Engineer: The target is large ribosomal subunit protein uL10 from Chloroflexota, possibly just one domain of it. The starting site lies along a largely hydrophobic helical stretch near its C-terminus, and the design is a two-helix minibinder of 63 residues.

Target sequence: MPTERKIKQVEMLQDKLDRCSIAVATNPTGVDVNGMNEIRSKLRELNIEYKVVKNTLSYIAAEHADRSGLRDVVKGPTALAFGYGDPTEVAKALEEYIRVNRSPLNIIGALMDNRALNKEQVYQLATLPSKPEIISKMLGSLQSPISKLVGCLQNPMVGLVSTLDNTLRGLVTVIDQRAQQLQDK

Starting binder: SKRAVLRALKAYARRRFRQLERRVRRRTRRRLSRAEQRELLRIVERPKRRSLREIERRVNRYL

The predicted pose of the binder on its target:
Amino acid sequence: MPTERKIKQVEMLQDKLDRCSIAVATNPTGVDVNGMNEIRSKLRELNIEYKVVKNTLSYIAAEHADRSGLRDVVKGPTALAFGYGDPTEVAKALEEYIRVNRSPLNIIGALMDNRALNKEQVYQLATLPSKPEIISKMLGSLQSPISKLVGCLQNPMVGLVSTLDNTLRGLVTVIDQRAQQLQDK
Amino acid sequence: SKRAVLRALKAYARRRFRQLERRVRRRTRRRLSRAEQRELLRIVERPKRRSLREIERRVNRYL
């Protein structure tokens, strides 16, 4: 029987799976605590959430989120990187981190648009251009990525992405309540 | 530039709202009529416009 803690963990994972544009599965075996903190911090700068998951809880959350293809991707020790924008940017960030830092982190695959991607397909995704790529390259050549630059210079800009996420969470709540009312008629 | 940052943030926000709208359609397709689904999707419209205006306001003010 699921405990209340497990139920809340499933609900949290379900919310992330509902909101994400891509979930990239990685195997963190061989990465120490400092390395995990470093990658988590670097991904957070790009609004990518990185979380070690229990596979059985992720499967339940994926079914609830109508993303059951996640079961084909999440195998063995798994941490998920949740991206909420351009999927190519998530793939690029992970590829670059592994290459530059020579990390033992291993990309397993991804779930995008209800499609399971294998490791090779995730790396291919990382090679595709993205709409904001010109902006990132211009700022990256002189400064940190856009979110880091905004955070360093102006505190009110740091919270834009989290404010958007909070708005979306509130909408999910309101929509669920209204859908239940319509269904209960 | 300011225009480029604004464009990127708006595109990100629009993508997030499209994902929510798709999710609403998928989760209610077998449970609600098309008219009821449209009513749910209308709930998204005002907050979406407000979020895009807020992004514009903050970028213009602080960049």
């Amino acid at each position: 029987m699921p405990t209340e803690r497990k139920i809340k963990q499933v609900e949290m994972l379900q919310d992330k799976l509902d909101r994400c544009s891509i979930a990239v599965a990685t195997n963190p075996t061989g990465v120490d605590v400092n390395g995990m903190n470093e990658i988590r911090s670097k991904l957070r700068e790009l609004n990518i959430e990185y979380k070690v998951v229990k596979n059985t809880l992720s499967y339940i959350a994926a079914e609830h989120a109508d993303r059951s293809g996640l079961r084909d991707v999440v195998k063995g020790p798994t941490a998920l990187a949740f991206g909420y924008g351009d999927p190519t940017e998530v793939a690029k960030a992970l590829e670059e981190y592994i290459r530059v830092n020579r990390s033992p982190l291993n990309i397993i695959g991804a779930l995008m648009d209800n499609r399971a991607l294998n490791k090779e397909q995730v790396y291919q995704l990382a090679t595709l251009p993205s709409k904001p790529e010109i902006i990132s390259k211009m700022l990256g050549s002189l400064q940190s990525p856009i979110s880091k630059l905004v955070g360093c210079l102006q505190n009110p800009m740091v919270g834009l992405v989290s404010t958007l996420d909070n708005t979306l969470r509130g909408l999910v709540t309101v929509i669920d309540q209204r859908a239940q009312q319509l269904q209960d008629k | 530039s300011k225009r480029a940052v604004l464009r990127a943030l708006k595109a990100y926000a629009r993508r997030r709202f499209r994902q929510l709208e798709r999710r609403v359609r998928r989760r209610t397709r077998r449970r609600l009529s098309r008219a009821e689904q449209r009513e749910l999707l209308r709930i998204v419209e005002r907050p979406k416009r407000r979020s895009l205006r807020e992004i514009e306001r903050r970028v213009n003010r602080y960049l």

Analyst: All structures here are computed, as is every verdict on whether binding rises, falls or holds; nothing is measured. Each variant is compared with the parent, the best design so far.

Engineer: Take V5K+R7E, early in the binder's first helix, where neither original residue has a lasting target contact. How would you describe the impact on binding?

Analyst: Negligible, by the prediction, so the parent stays. The pose shifts, K5 grazes target Q154 and binder Y12 picks up target L149, while E7 finds no partner. These small additions apparently count for little.

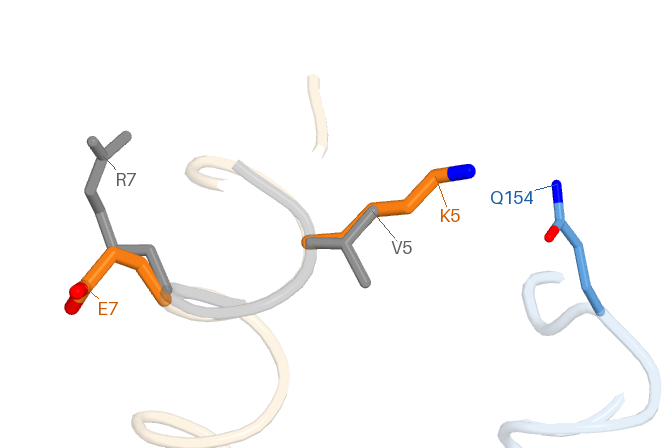
V5K+R7E near target Q154, with old side chains gray, new ones orange and target residues blue. These views use one predicted model apiece and draw its polar contacts as dashes; some don't hold up in repeat predictions, and the text doesn't count them.

Engineer: In the first helix, A13 touches target L164, and F17 lies against L164, L168 and L171. Does A13L+F17M push affinity up or down?

Analyst: Down, as modelled, with no reliable placement for the binder. Leucine may crowd the space alanine fits, or flexible methionine may cover the target's leucines less well than a ring.

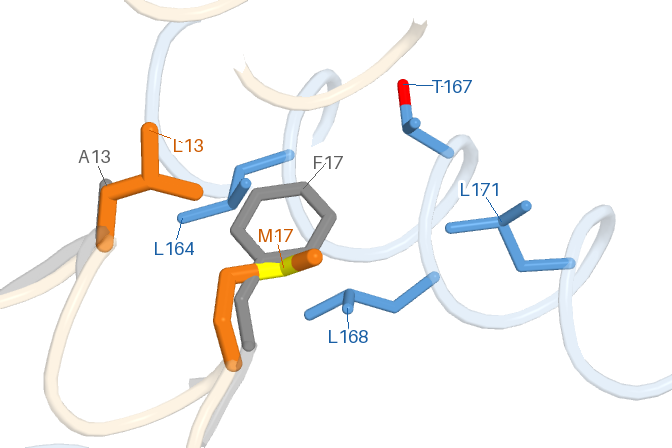
A13L+F17M with target L164, T167, L168 and L171.

Engineer: R18 and R23, also in the first helix, make no persistent contact. Which direction does binding move with R18K+R23M?

Analyst: Upward in the prediction, and this becomes the parent. The pose shifts and M23 meets target M138, while K18 stays free. A nonpolar chain plausibly suits that neighbor better than arginine, though the substitutions aren't tested separately.

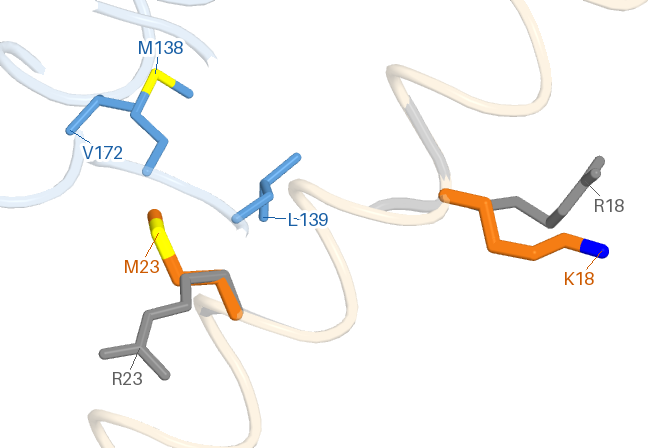
R18K+R23M with target M138, L139 and V172.

Engineer: R7 still has no partner, and L20, midway along the first helix, rests on target L168 and L171. What is the impact of R7E+L20V?

Analyst: Negative, the prediction says. In a shifted pose, V20 touches target V172 instead, binder V44 reaches target L171, and E7 remains unengaged. Losing leucine's reach may cost something in this pose, but the charge reversal could also contribute.

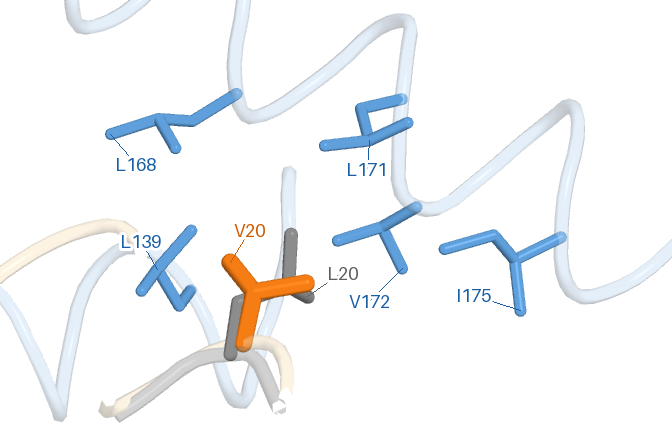
L20V with target L168, L171, V172 and I175.

Engineer: A13 sits against target L164, and P47, in the second helix, against L171. Does A13P+P47D raise or lower affinity?

Analyst: It lowers predicted affinity sharply, leaving no trustworthy pose. Proline at 13 probably disrupts the first helix, and aspartate at 47 would put a charge beside a leucine.

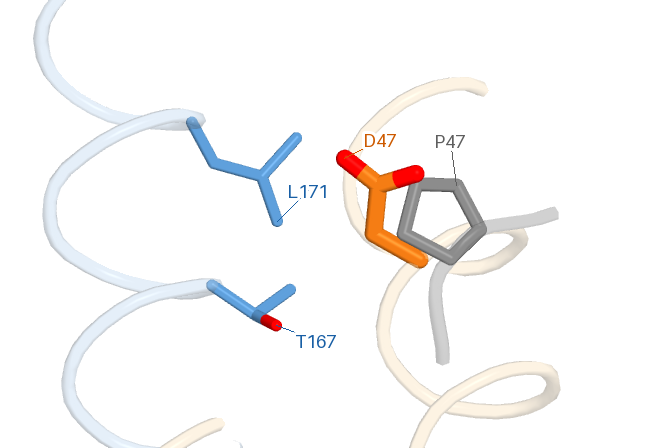
P47D with target T167 and L171.

Engineer: L20 contacts target L168 and L171, while the binder's terminal L63 just brushes Q154 and M157. Which way does binding go with L20Y+L63K?

Analyst: Far downward in the model, with the placement uncertain. Tyrosine may be too bulky and polar for that hydrophobic spot, although the lysine's share is unknown.

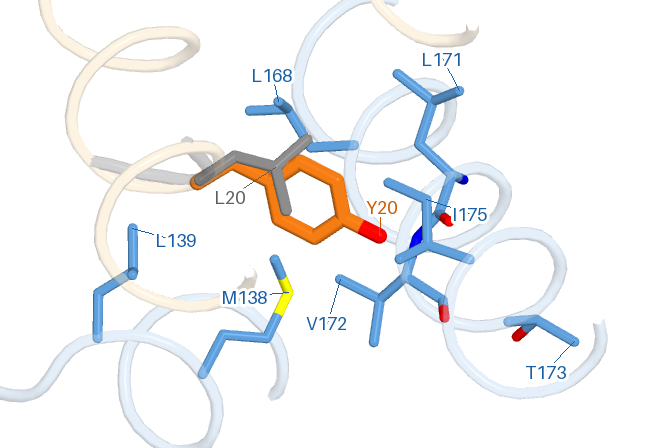
L20Y with target M138, L168, L171, V172 and I175.

Engineer: In the second helix, L40 nestles among target I175, R178, A179 and L182. R58 hydrogen-bonds to the backbone of target P156 and touches L160. How would you describe the impact of L40M+R58L?

Analyst: Strongly negative, as computed, and no convincing complex emerges. Leucine's side chain cannot make arginine's hydrogen bond, and methionine may fit less snugly than branched L40.

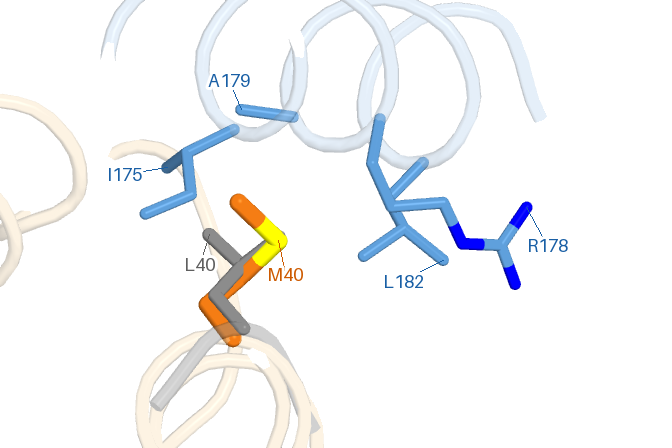
L40M with target I175, R178, A179 and L182.

Engineer: The parent's Y12, in the first helix, touches target L142, S144, V161 and L164 and hydrogen-bonds to D165. R58 has its bond to target P156. Does Y12F+R58M push affinity up or down?

Analyst: Down, by the prediction, without a dependable pose. Both substitutions keep nonpolar bulk but remove a hydrogen-bonding group, suggesting that at least one of those bonds helps position the binder.

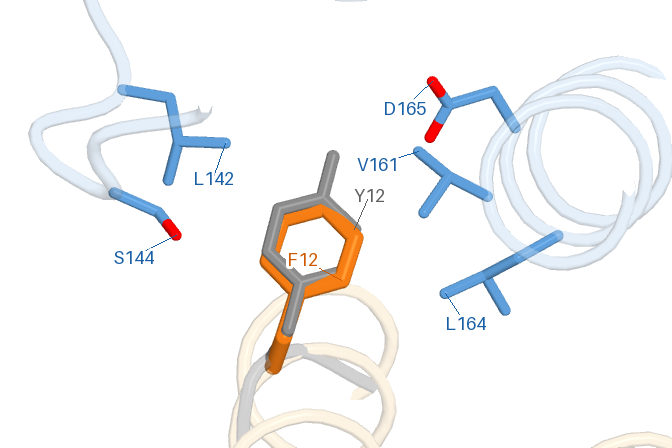
Y12F with target L142, S144, V161, L164 and D165.

Engineer: T28, late in the first helix, skims target A179, and E36, early in the second, leans on L182. Where does binding move with T28L+E36W?

Analyst: Steeply downward in the prediction, and the pose is unresolved. Both side chains grow, so the binder's turn may no longer fit against the target helix.

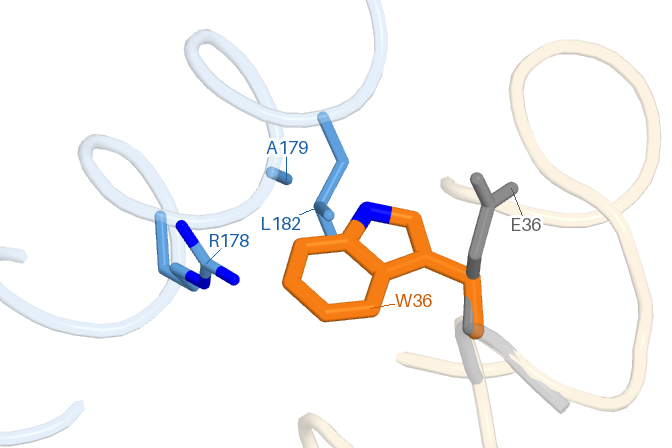
E36W with target R178, A179 and L182.

Engineer: A13 meets target L164, and L40 fills the space by I175, R178, A179 and L182. What impact does A13T+L40A have?

Analyst: A very negative one, as modelled, with no credible docking. Alanine would give up most of L40's hydrophobic contact, and threonine is both larger than A13 and less suited to a helix.

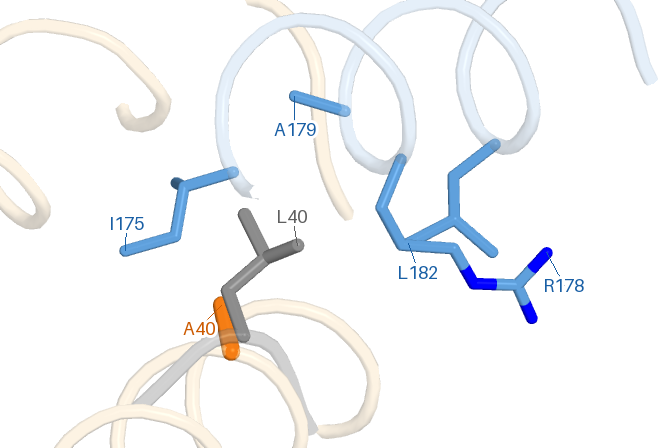
L40A with target I175, R178, A179 and L182.

Engineer: With L20 on target L168 and L171, and E36 on L182, I'd welcome your opinion on whether L20I+E36W pushes affinity up or down.

Analyst: Far down, the prediction says, and the placement is unreliable. Both variants containing W36 fall steeply, which makes tryptophan the suspect, but isoleucine's different branching could matter too.

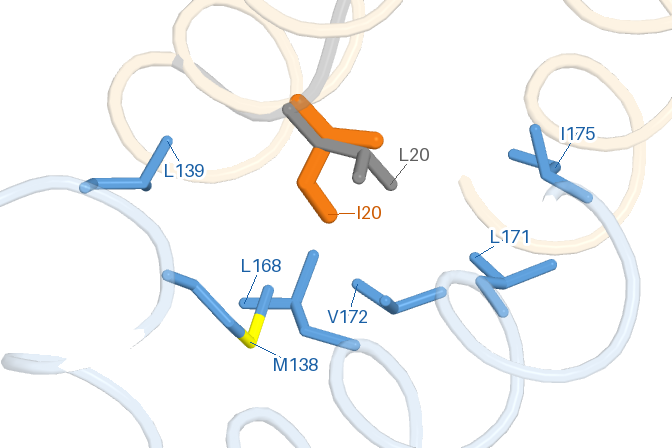
L20I with target L168, L171, V172 and I175.

Engineer: L20 has those same leucine neighbors, and M23 touches target M138. Which direction does binding move with L20F+M23E?

Analyst: Downward, as computed, with no settled pose. A ring may crowd position 20, as suspected for tyrosine, and glutamate brings charge to a nonpolar contact.

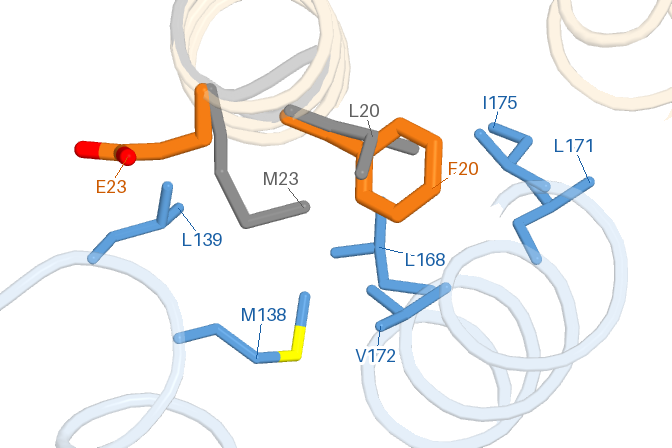
L20F+M23E with target M138, L139, L168, L171 and V172.

Engineer: At opposite ends of the first helix, L9 lightly touches target L160 and V161, and R31 lies along Q183. How would you describe the impact of L9R+R31T?

Analyst: Strongly negative in the prediction, which cannot place the binder with confidence. Arginine at 9 would face hydrophobic side chains, and threonine may be too short to reach target Q183.

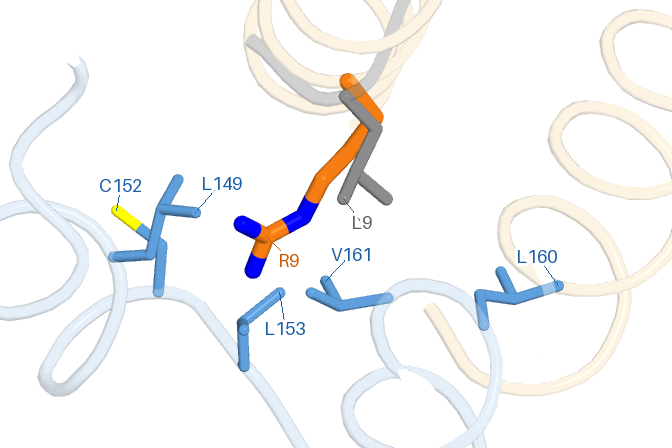
L9R with target L149, L153, L160 and V161.

Engineer: R16, in the first helix, rests against target L142 and L168. E39, in the second, forms a salt bridge with target R178. Does R16A+E39V raise or lower affinity?

Analyst: It lowers predicted affinity, and the pose is in doubt. Alanine lacks arginine's long aliphatic stem and valine cannot pair charges, so either loss could explain it.

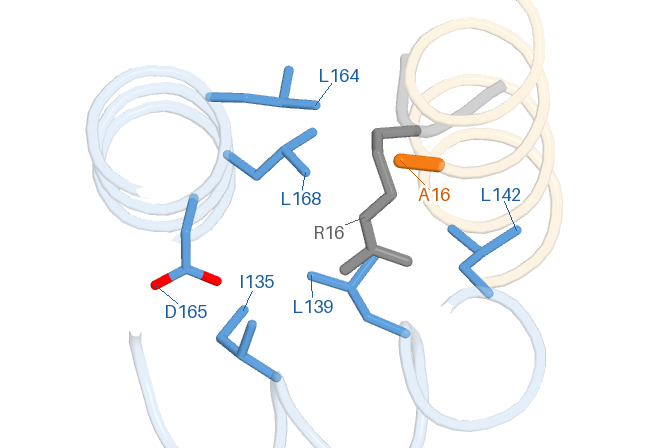
R16A with target L142, L164, D165 and L168.

Engineer: R15, in the first helix, has no stable contact. Y62, at the end of the second, lies against target P156 and M157. Which way does binding go with R15Y+Y62D?

Analyst: Far upward in the prediction, making this the parent. The pose shifts, and Y15 settles against target S21, G85, D86 and P87, hydrogen-bonding to the G85 backbone. Binder S1 and A4 engage target E120, while D62 has no steady partner and binder Y12 leaves target V161. Tyrosine's ring and hydroxyl seem well suited to this additional patch, but removing Y62 may also permit the shift, so the credit belongs to the pair.

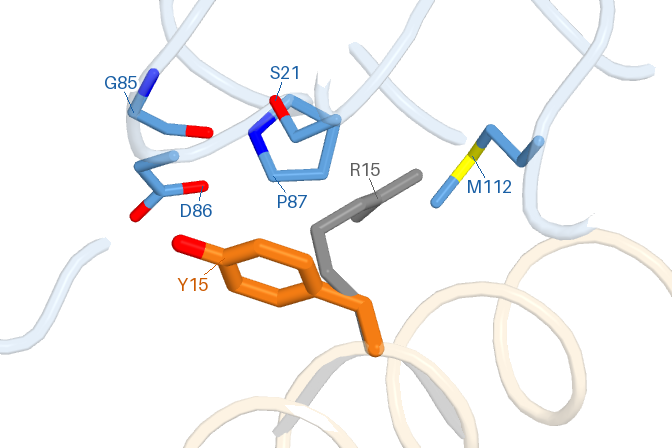
R15Y with target S21, G85, D86, P87 and M112.

Engineer: In this parent, V5 touches target Q124 and M157, and L20 still touches L168 and L171. What is the impact of V5K+L20V?

Analyst: Positive, as modelled, and both substitutions are kept. K5 retains the same partners, and V20 sits against target L171 and V172. Binder L9 gains target M157 and L160, and binder M23 gains V172. The smaller valine may let the helix seat more closely in this pose. Each substitution appeared earlier alongside R7E without benefit, so the effect probably depends on the pose or the accompanying changes.

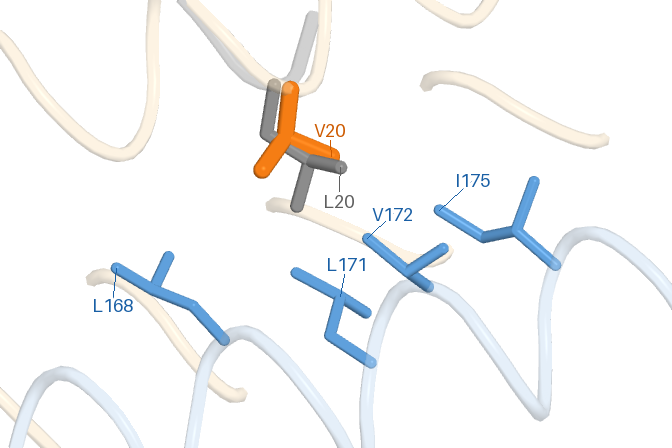
L20V with target L168, L171, V172 and I175.

Engineer: Which design is best overall?

Analyst: That last variant, carrying V5K+R15Y+K18 in place of R18, together with L20V+R23M+Y62D. Its predicted binding is far better than the starting design's, and its modelled interface is confident.

Final binder: SKRAKLRALKAYARYRFKQVERMVRRRTRRRLSRAEQRELLRIVERPKRRSLREIERRVNRDL

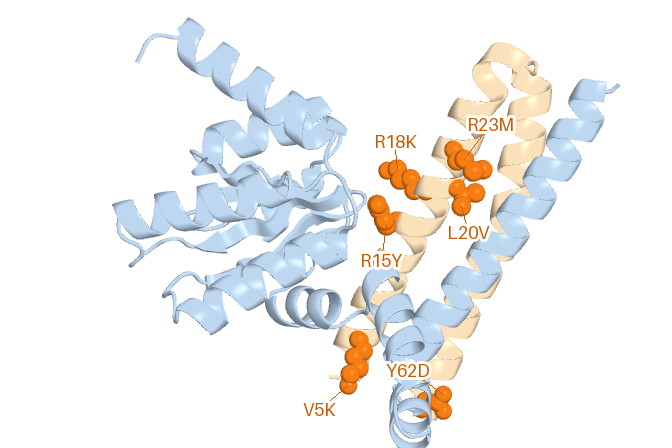
The final complex, with the target pale blue, the binder pale orange and side chains that differ from the start as orange spheres.

Engineer: What does this target want from a binder?

Analyst: The predictions favor nonpolar side chains of the right size along the target's hydrophobic helix. Binder L9 covers target M157 and L160, while small A13 and aromatic F17 meet L164. Compact V20 and flexible M23 reach target V172, and L40 and I43 cover I175.

They also favor a second foothold, with binder Y15 at the target's G85 to P87 loop and the start of the first helix against target E120 to L128. There binder R7 hydrogen-bonds to the backbone of target A116. Polar partners line the edges: binder R16 with target D165, K18 with D113, R27 with D176, E39 with R178, and R58 with T163.

The changes to avoid are rings at binder position 20, tryptophan at 36, larger residues or proline at 13, and charges facing the hydrophobic helix. Replacing binder Y12, L40 or R58 also looks risky. Every variant changes two residues, so these are inferences from pairs, and a side chain's predicted value can change with the pose.